# Editing a minibinder against an acyl carrier protein

The target is an acyl carrier protein from an unclassified Mesorhizobium.

Target sequence: MAEKVVEPGKLNMFSNDDPRKIFLDEVKNIIGDNEICLDDNFFDVGGDSLIAAELQANLDKSNNWRSPQLDEIIEAATFGDLYERICIRNHPSK

Starting binder: SIEAQIALSQALIEVLKKALRILKRKVKIFEKRPSKSTEEQIENLINFLLKEVEKHESNKKEYKYIDYEKADEIRRKALEYRDRFERAR

The predicted pose of the binder on its target:
């Protein structure tokens, strides 16, 4: 049993390699609610016109997803569905 | 700054305009193919539009660069489509 300090940053791969978690953390920060989950709906967490504008403006700078459109934010059934719509995946199949 | 306040007011109205466009489309879909999912989406959009316009109009000090003529137009259309939706369900 070892209590040796683990090298910082090298063991936290699930946080660095999970773009869904990164996306959700951004949503939490913009809305100001740390209890939001991917199954939550924009309207159910108190989304308003200011929050919609802020989500569109602040979710637009990632290598993991393209900028969402306002209608996509409003129309998505959950934040998880929004992510799946805007995420950048492997090369599209032909 | 005043430019930033104007830009914010324009962005808020753009959100409402897009929500109204979605509402119109969803009501037309619902009239042709009713579904519980579409019904819930319509209810959310109606509530959102009416509540947001009321918030802007009740807080004109905070929202003083809002185009209130456009906001009134959006409210009227949302009420029109609410009535249309109620007739279809």
């Amino acid at each position: 049993m070892a209590e040796k300090v683990v090298e910082p940053g090298k063991l936290n791969m699930f946080s660095n390699d999970d773009p869904r978690k990164i996306f959700l953390d951004e949503v939490k920060n913009i809305i100001g609610d740390n209890e939001i989950c991917l199954d939550d709906n924009f309207f159910d967490v108190g989304g308003d016109s200011l929050i919609a504008a802020e989500l569109q403006a602040n979710l637009d700078k990632s290598n993991n997803w393209r900028s969402p459109q306002l209608d996509e934010i409003i129309e998505a059934a959950t934040f998880g569905d929004l992510y799946e719509r805007i995420c950048i995946r492997n090369h599209p199949s032909k | 700054s005043i430019e930033a306040q104007i830009a914010l007011s324009q962005a808020l109205i753009e959100v409402l305009k897009k929500a109204l466009r979605i509402l119109k489309r969803k009501v037309k879909i619902f009239e042709k193919r009713p579904s519980k999912s579409t019904e819930e989406q319509i209810e959310n959009l109606i509530n959102f539009l009416l509540k947001e316009v009321e918030k802007h109009e009740s807080n004109k000090k905070e929202y003083k660069y809002i185009d209130y003529e456009k906001a009134d137009e959006i409210r009227r259309k949302a009420l029109e489509y609410r009535d249309r939706f109620e007739r279809a369900r």

Every structure and every effect on binding described here comes from computation, not from experiment.

## N44Y

Binder N44, on helix 2, rests against target F43, and the first edit replaces its small amide with a tyrosine ring. Predicted affinity for the target worsens. The variant cannot be placed reliably on the target, so its contacts are unknown. A bulky, rigid ring may fit poorly beside F43. The starting design remains the current lead.

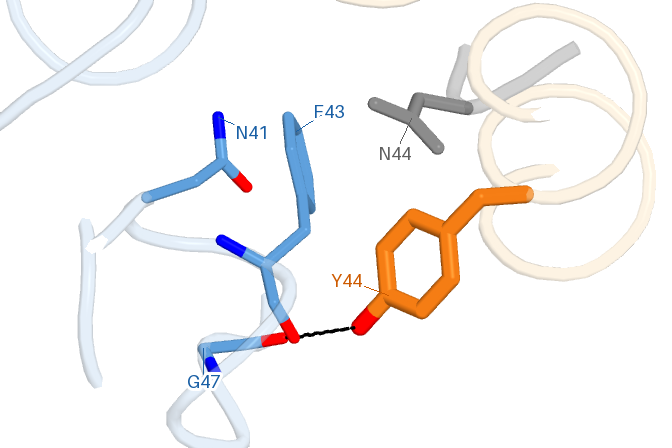
N44Y near target N41, F43 and G47, with the old side chain in gray, the new one in orange and target residues in blue. These views use one predicted model apiece and draw its polar contacts as dashes; some don't hold up in repeat predictions, and the text doesn't count them.

## K32R

K32, on binder helix 1, has no lasting contact with the target. Changing it to arginine is predicted to be neutral for binding. The arginine finds no partner either, and keeping the same charge away from the interface probably changes little.

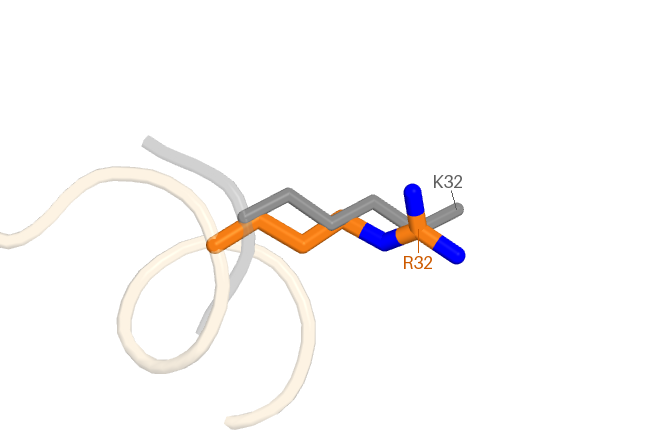
K32R, with no target residue near enough to be drawn.

## E52L

Binder E52, on helix 2, lies against target D48 and S49 and hydrogen-bonds to the serine's backbone and side chain, though its negative charge sits close to that of D48. The computed call on E52L: worse. No dependable binding pose emerges. Leucine removes the charge repulsion but cannot make those hydrogen bonds, which likely matter more.

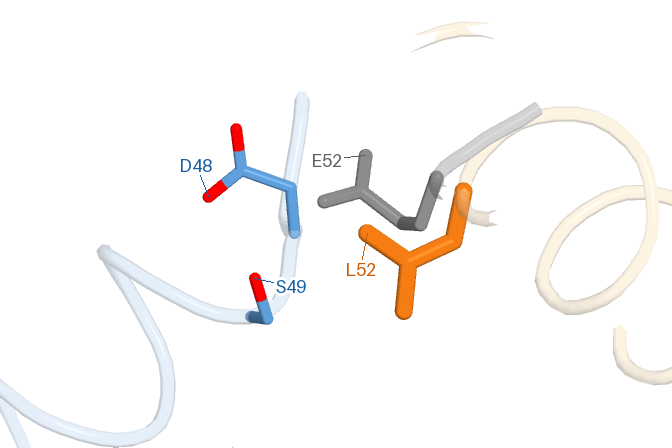
E52L beside target D48 and S49.

## K55N

Binder K55, on helix 2, forms a salt bridge with target D48. With K55N, the modelled complex seems about as tightly bound. The shorter, uncharged asparagine makes no steady contact, which suggests that the bridge adds little, as is common for ion pairs exposed to water. The current lead keeps its lysine.

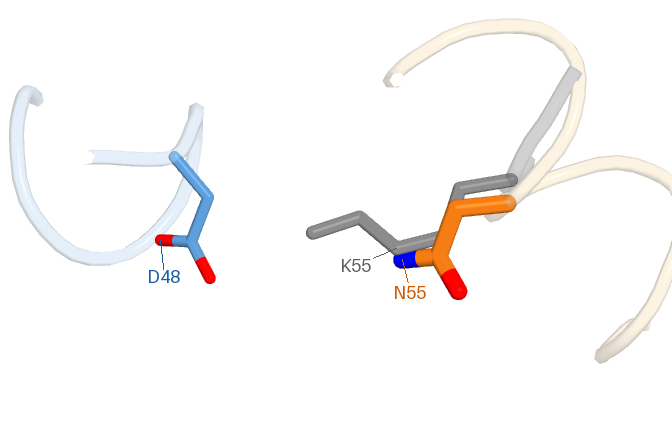
K55N beside target D48.

## L12N

This edit puts asparagine in place of binder L12, which leans on target S49 and L50 from helix 1. Predicted affinity falls, and the variant's position on the target is uncertain. A short, polar side chain probably cannot cover target L50 as the leucine's hydrocarbon does.

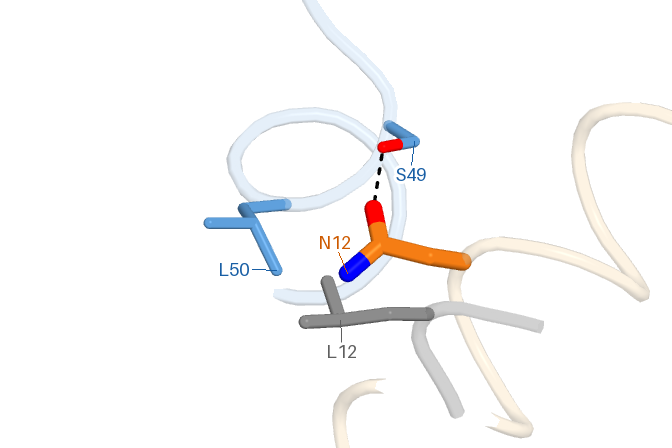
L12N beside target S49 and L50.

## F48M

Binder F48, on helix 2, nestles among target F42, F43, D48 and S49. F48M is computed to be unfavorable for binding. There is no trustworthy pose to inspect, but methionine is also hydrophobic, so the site seems to need something more, perhaps a flat ring to meet the target's phenylalanines.

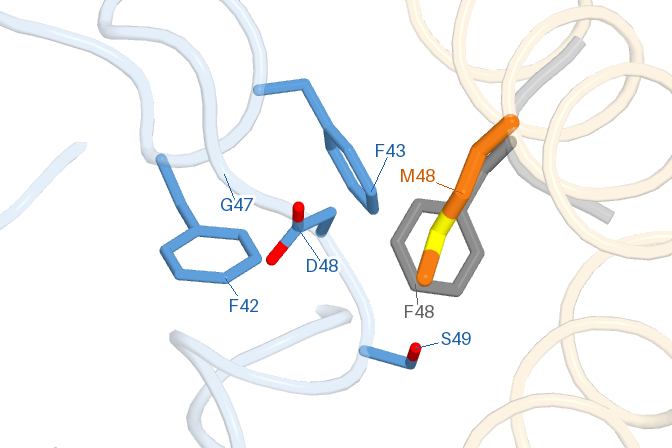
F48M among target F42, F43, G47, D48 and S49.

## L8G

Binder L8, on helix 1, only grazes target L50. For L8G, the prediction is worse, and no clear bound arrangement results. Such a light contact hardly explains the loss. Glycine favors helices much less than leucine does, so it may loosen the stretch that presents binder L12 and V15 to the target.

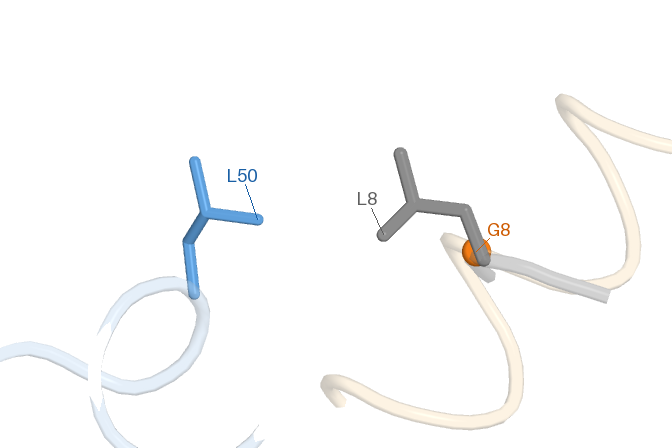
L8G near target L50.

## K18T

Binder K18, on helix 1, lies against target L70. With K18T, the modelled complex seems far more tightly bound. Threonine keeps the contact with L70 and also meets target D71 and I74. Its compact, branched side chain probably fits this largely hydrophobic patch better than a long, charged lysine, letting the helices sit snugly together. This variant becomes the current lead, and K18T is carried forward.

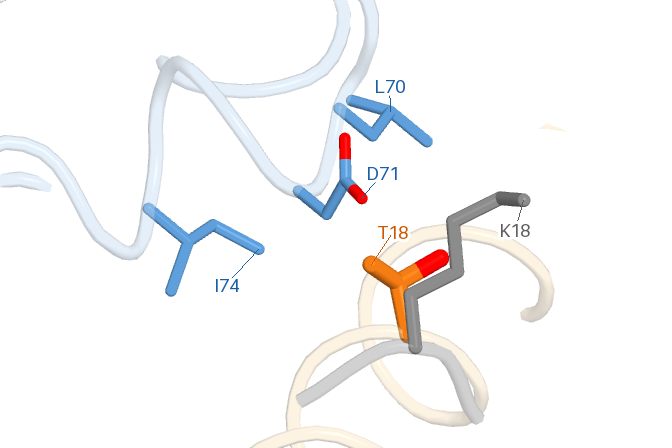
K18T beside target L70, D71 and I74.

## F48N

In the new lead, asparagine replaces binder F48, the ring that meets target F42, F43, D48 and S49. Predicted affinity drops sharply, and the variant has no well-defined placement. Asparagine is both smaller and polar, so it likely leaves the target's aromatic surface poorly covered.

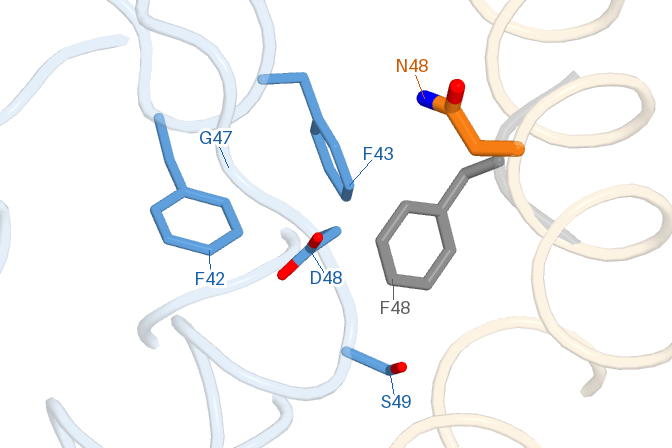
F48N among target F42, F43, G47, D48 and S49.

## A19R

Binder A19, on helix 1, just brushes target I74. A19R is predicted to be strongly unfavorable for binding, and no reliable complex is obtained. Alanine's faint contact need not mean there is space to fill: a long, charged arginine probably has no room between the two proteins here.

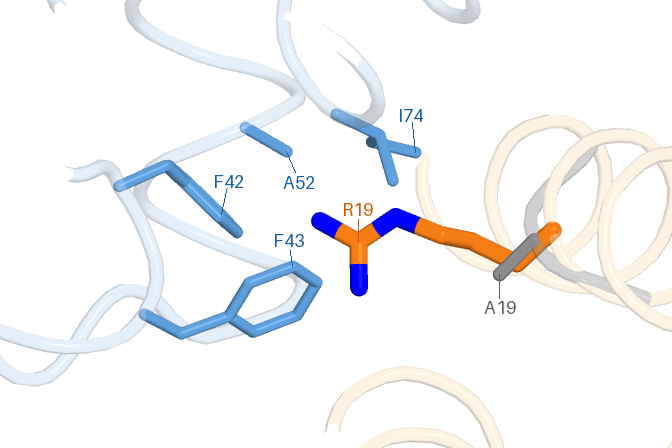
A19R laid onto the earlier design's pose, with target F42, F43, A52 and I74.

## I22F

Binder I22, on helix 1, sits against target D71, I74 and E75. The computed verdict on I22F: far worse. Phenylalanine touches the same residues, so the contacts alone do not explain the result. Its larger ring may hold the helix away from the target or strain the neighboring packing.

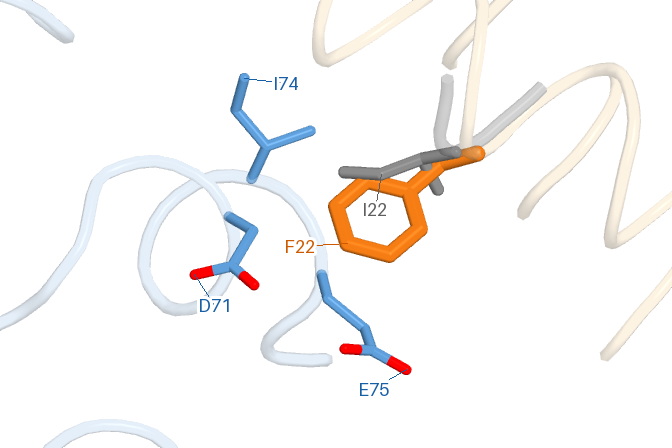
I22F beside target D71, I74 and E75.

## L12R

Here arginine replaces binder L12, the leucine next to target S49 and L50. The modelled complex seems about as tightly bound as the current lead. Arginine keeps both contacts and adds a hydrogen bond to S49. Elsewhere, binder L8 settles against target L50, while binder V15 leaves target A53 and binder H56 loses a hydrogen bond to target S49. The arginine's hydrocarbon stem plausibly stands in for leucine, with gains and losses balancing. The edit is not kept.

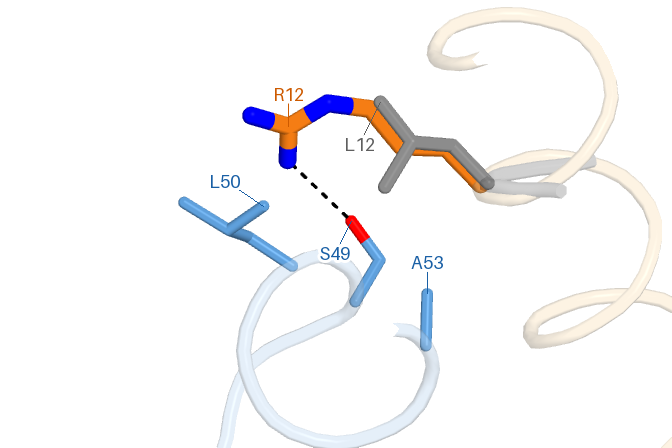
L12R beside target S49, L50 and A53.

## F48H

This edit gives binder position 48 a histidine in place of the phenylalanine that contacts target F42, F43, D48 and S49. Predicted affinity worsens greatly, leaving no pose that can be trusted. Histidine is aromatic but smaller and more polar, which suggests that this site depends on size and hydrophobicity as well as ring shape.

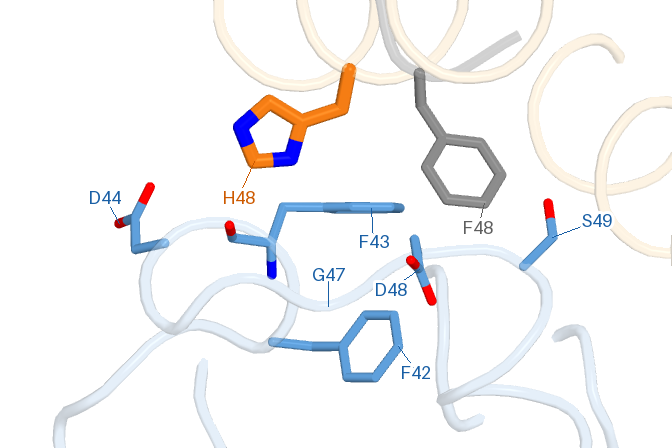
F48H among target F42, F43, D44, G47, D48 and S49.

## K55R

Binder K55 pairs with target D48, and arginine preserves its positive charge. K55R is expected to be neutral for binding and is not adopted. The arginine only skims D48, without the salt bridge. As with asparagine, losing that ion pair appears to cost little.

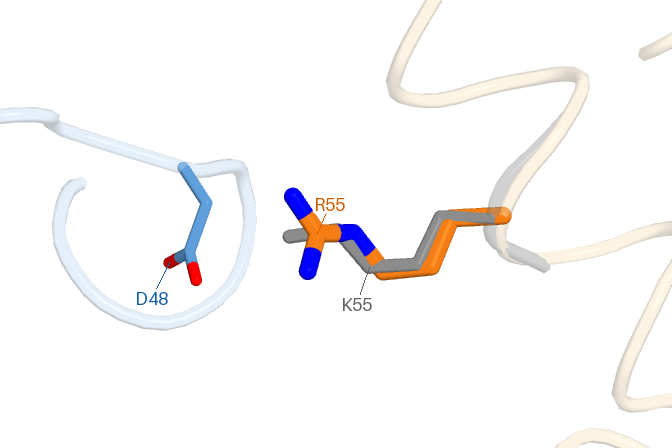
K55R beside target D48.

## Q41M

Binder Q41, on helix 2, makes no consistent contact with the target. The computed call on Q41M: better. Methionine reaches target F43 and E75, although binder T18 loses its contact with target I74. Similar in length to glutamine but nonpolar, methionine probably extends the hydrophobic cover around F43. This variant, carrying K18T and Q41M, becomes the current lead.

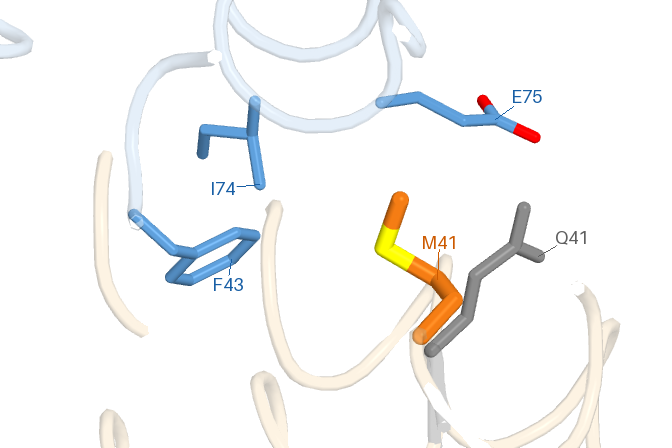
Q41M beside target F43, I74 and E75.

## E40R

Binder E40, next door on helix 2, has no stable partner on the target. With E40R, the modelled complex seems just about as tightly bound. Arginine also makes no lasting contact, so the reversed charge is probably too far from the target's acidic residues to matter. The current lead is unchanged.

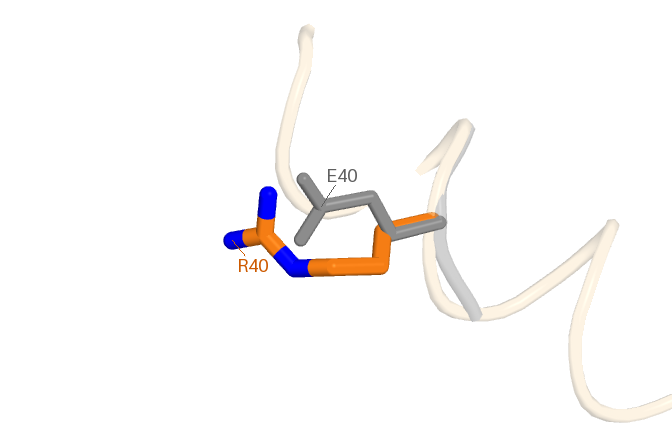
E40R, with no target residue close enough to be shown.

## L12P

Proline now replaces binder L12, the helix 1 residue lying on target S49 and L50. Predicted affinity declines. Proline makes only glancing contact with S49 and none with L50, though binder T18 regains target I74. The lost cover of L50 is a likely cause, and proline, which lacks a backbone amide hydrogen, may also distort the helix.

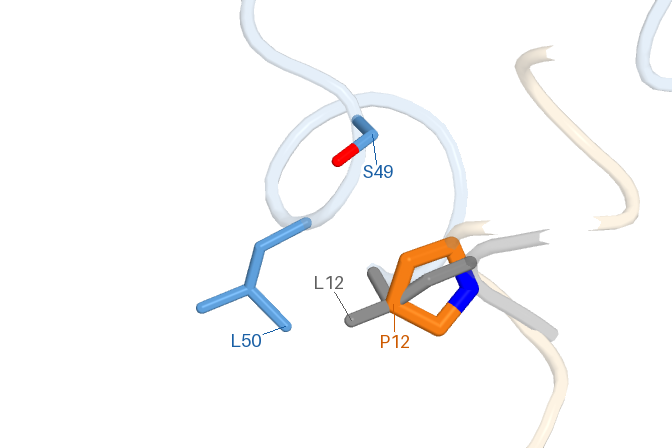
L12P beside target S49 and L50.

## R25H

Binder R25, on helix 1, forms a salt bridge with target E75. R25H is predicted to be neutral for binding and is not carried forward. Histidine holds no steady contact with the target. The bridge may be dispensable because binder K26 also pairs with E75 in the current lead.

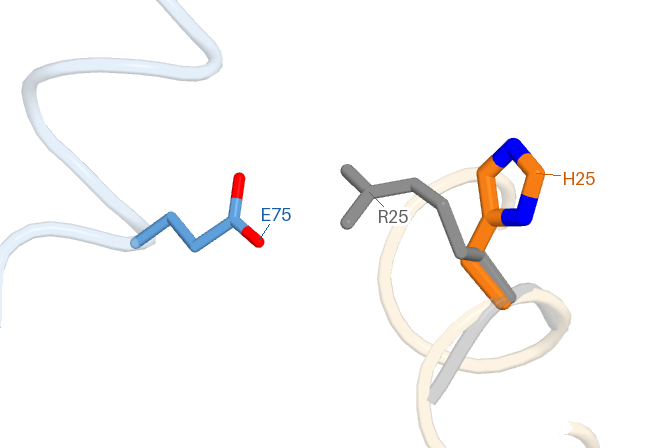
R25H near target E75.

## N44K

Lysine replaces binder N44, the helix 2 neighbor of target F43. The computed verdict: no real difference. The flexible lysine still touches F43 and adds a salt bridge to target D44, while binder T18 and A19 gain contact with target I74. However, binder M41 loses target F43 and E75, and binder F48 loses target F42. These changes appear to cancel, and the current lead keeps its asparagine.

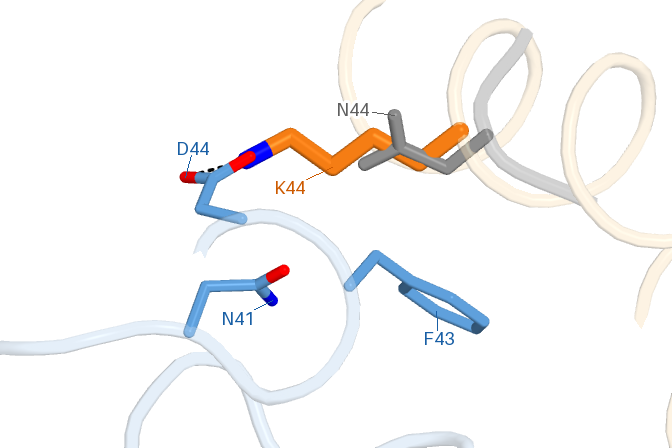
N44K near target N41, F43 and D44.

## The design with K18T and Q41M

The best design overall carries K18T and Q41M and is predicted to bind far better than the starting design, with a confidently modelled interface.

Final sequence: SIEAQIALSQALIEVLKTALRILKRKVKIFEKRPSKSTEEMIENLINFLLKEVEKHESNKKEYKYIDYEKADEIRRKALEYRDRFERAR

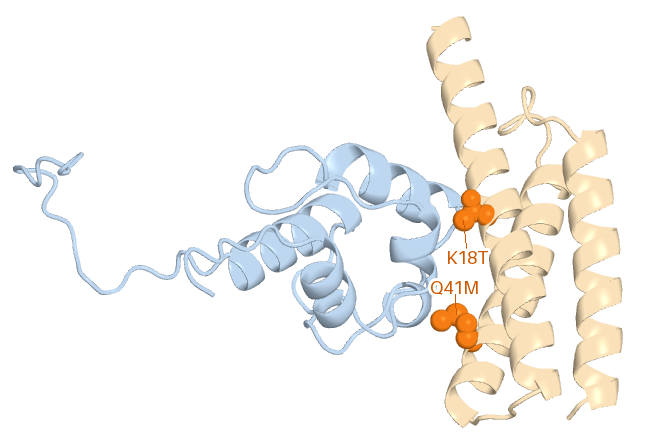
The whole final complex, with the target in pale blue, the binder in pale orange and the side chains changed by K18T and Q41M as orange spheres.

## What this target wants from a binder

On binder helix 1, the predictions favor compact side chains facing target L70, D71 and I74: threonine at 18, alanine at 19 and isoleucine at 22. Nearby, binder V15 spans target S49, A52, A53 and L70, though no variant tests it. Position 12 appears to need enough hydrocarbon to reach target L50, which either leucine or arginine supplies.

On helix 2, they favor phenylalanine at 48 against target F42 and F43, methionine at 41 to extend that nonpolar contact, and glutamate at 52 to hydrogen-bond with target S49. Position 44 accepts asparagine or lysine. The salt bridges from binder positions 25 and 55 each seem dispensable, and the edits at 32 and 40, away from the interface, make little predicted difference.

The predictions argue against extra bulk at binder positions 19 and 22, tyrosine at 44, a short polar residue at 12, and glycine at 8 or proline at 12. They also disfavor giving up the phenyl ring at 48 or the hydrogen bonds at 52. Overall, close-fitting packing does more for predicted binding to this target than added charge.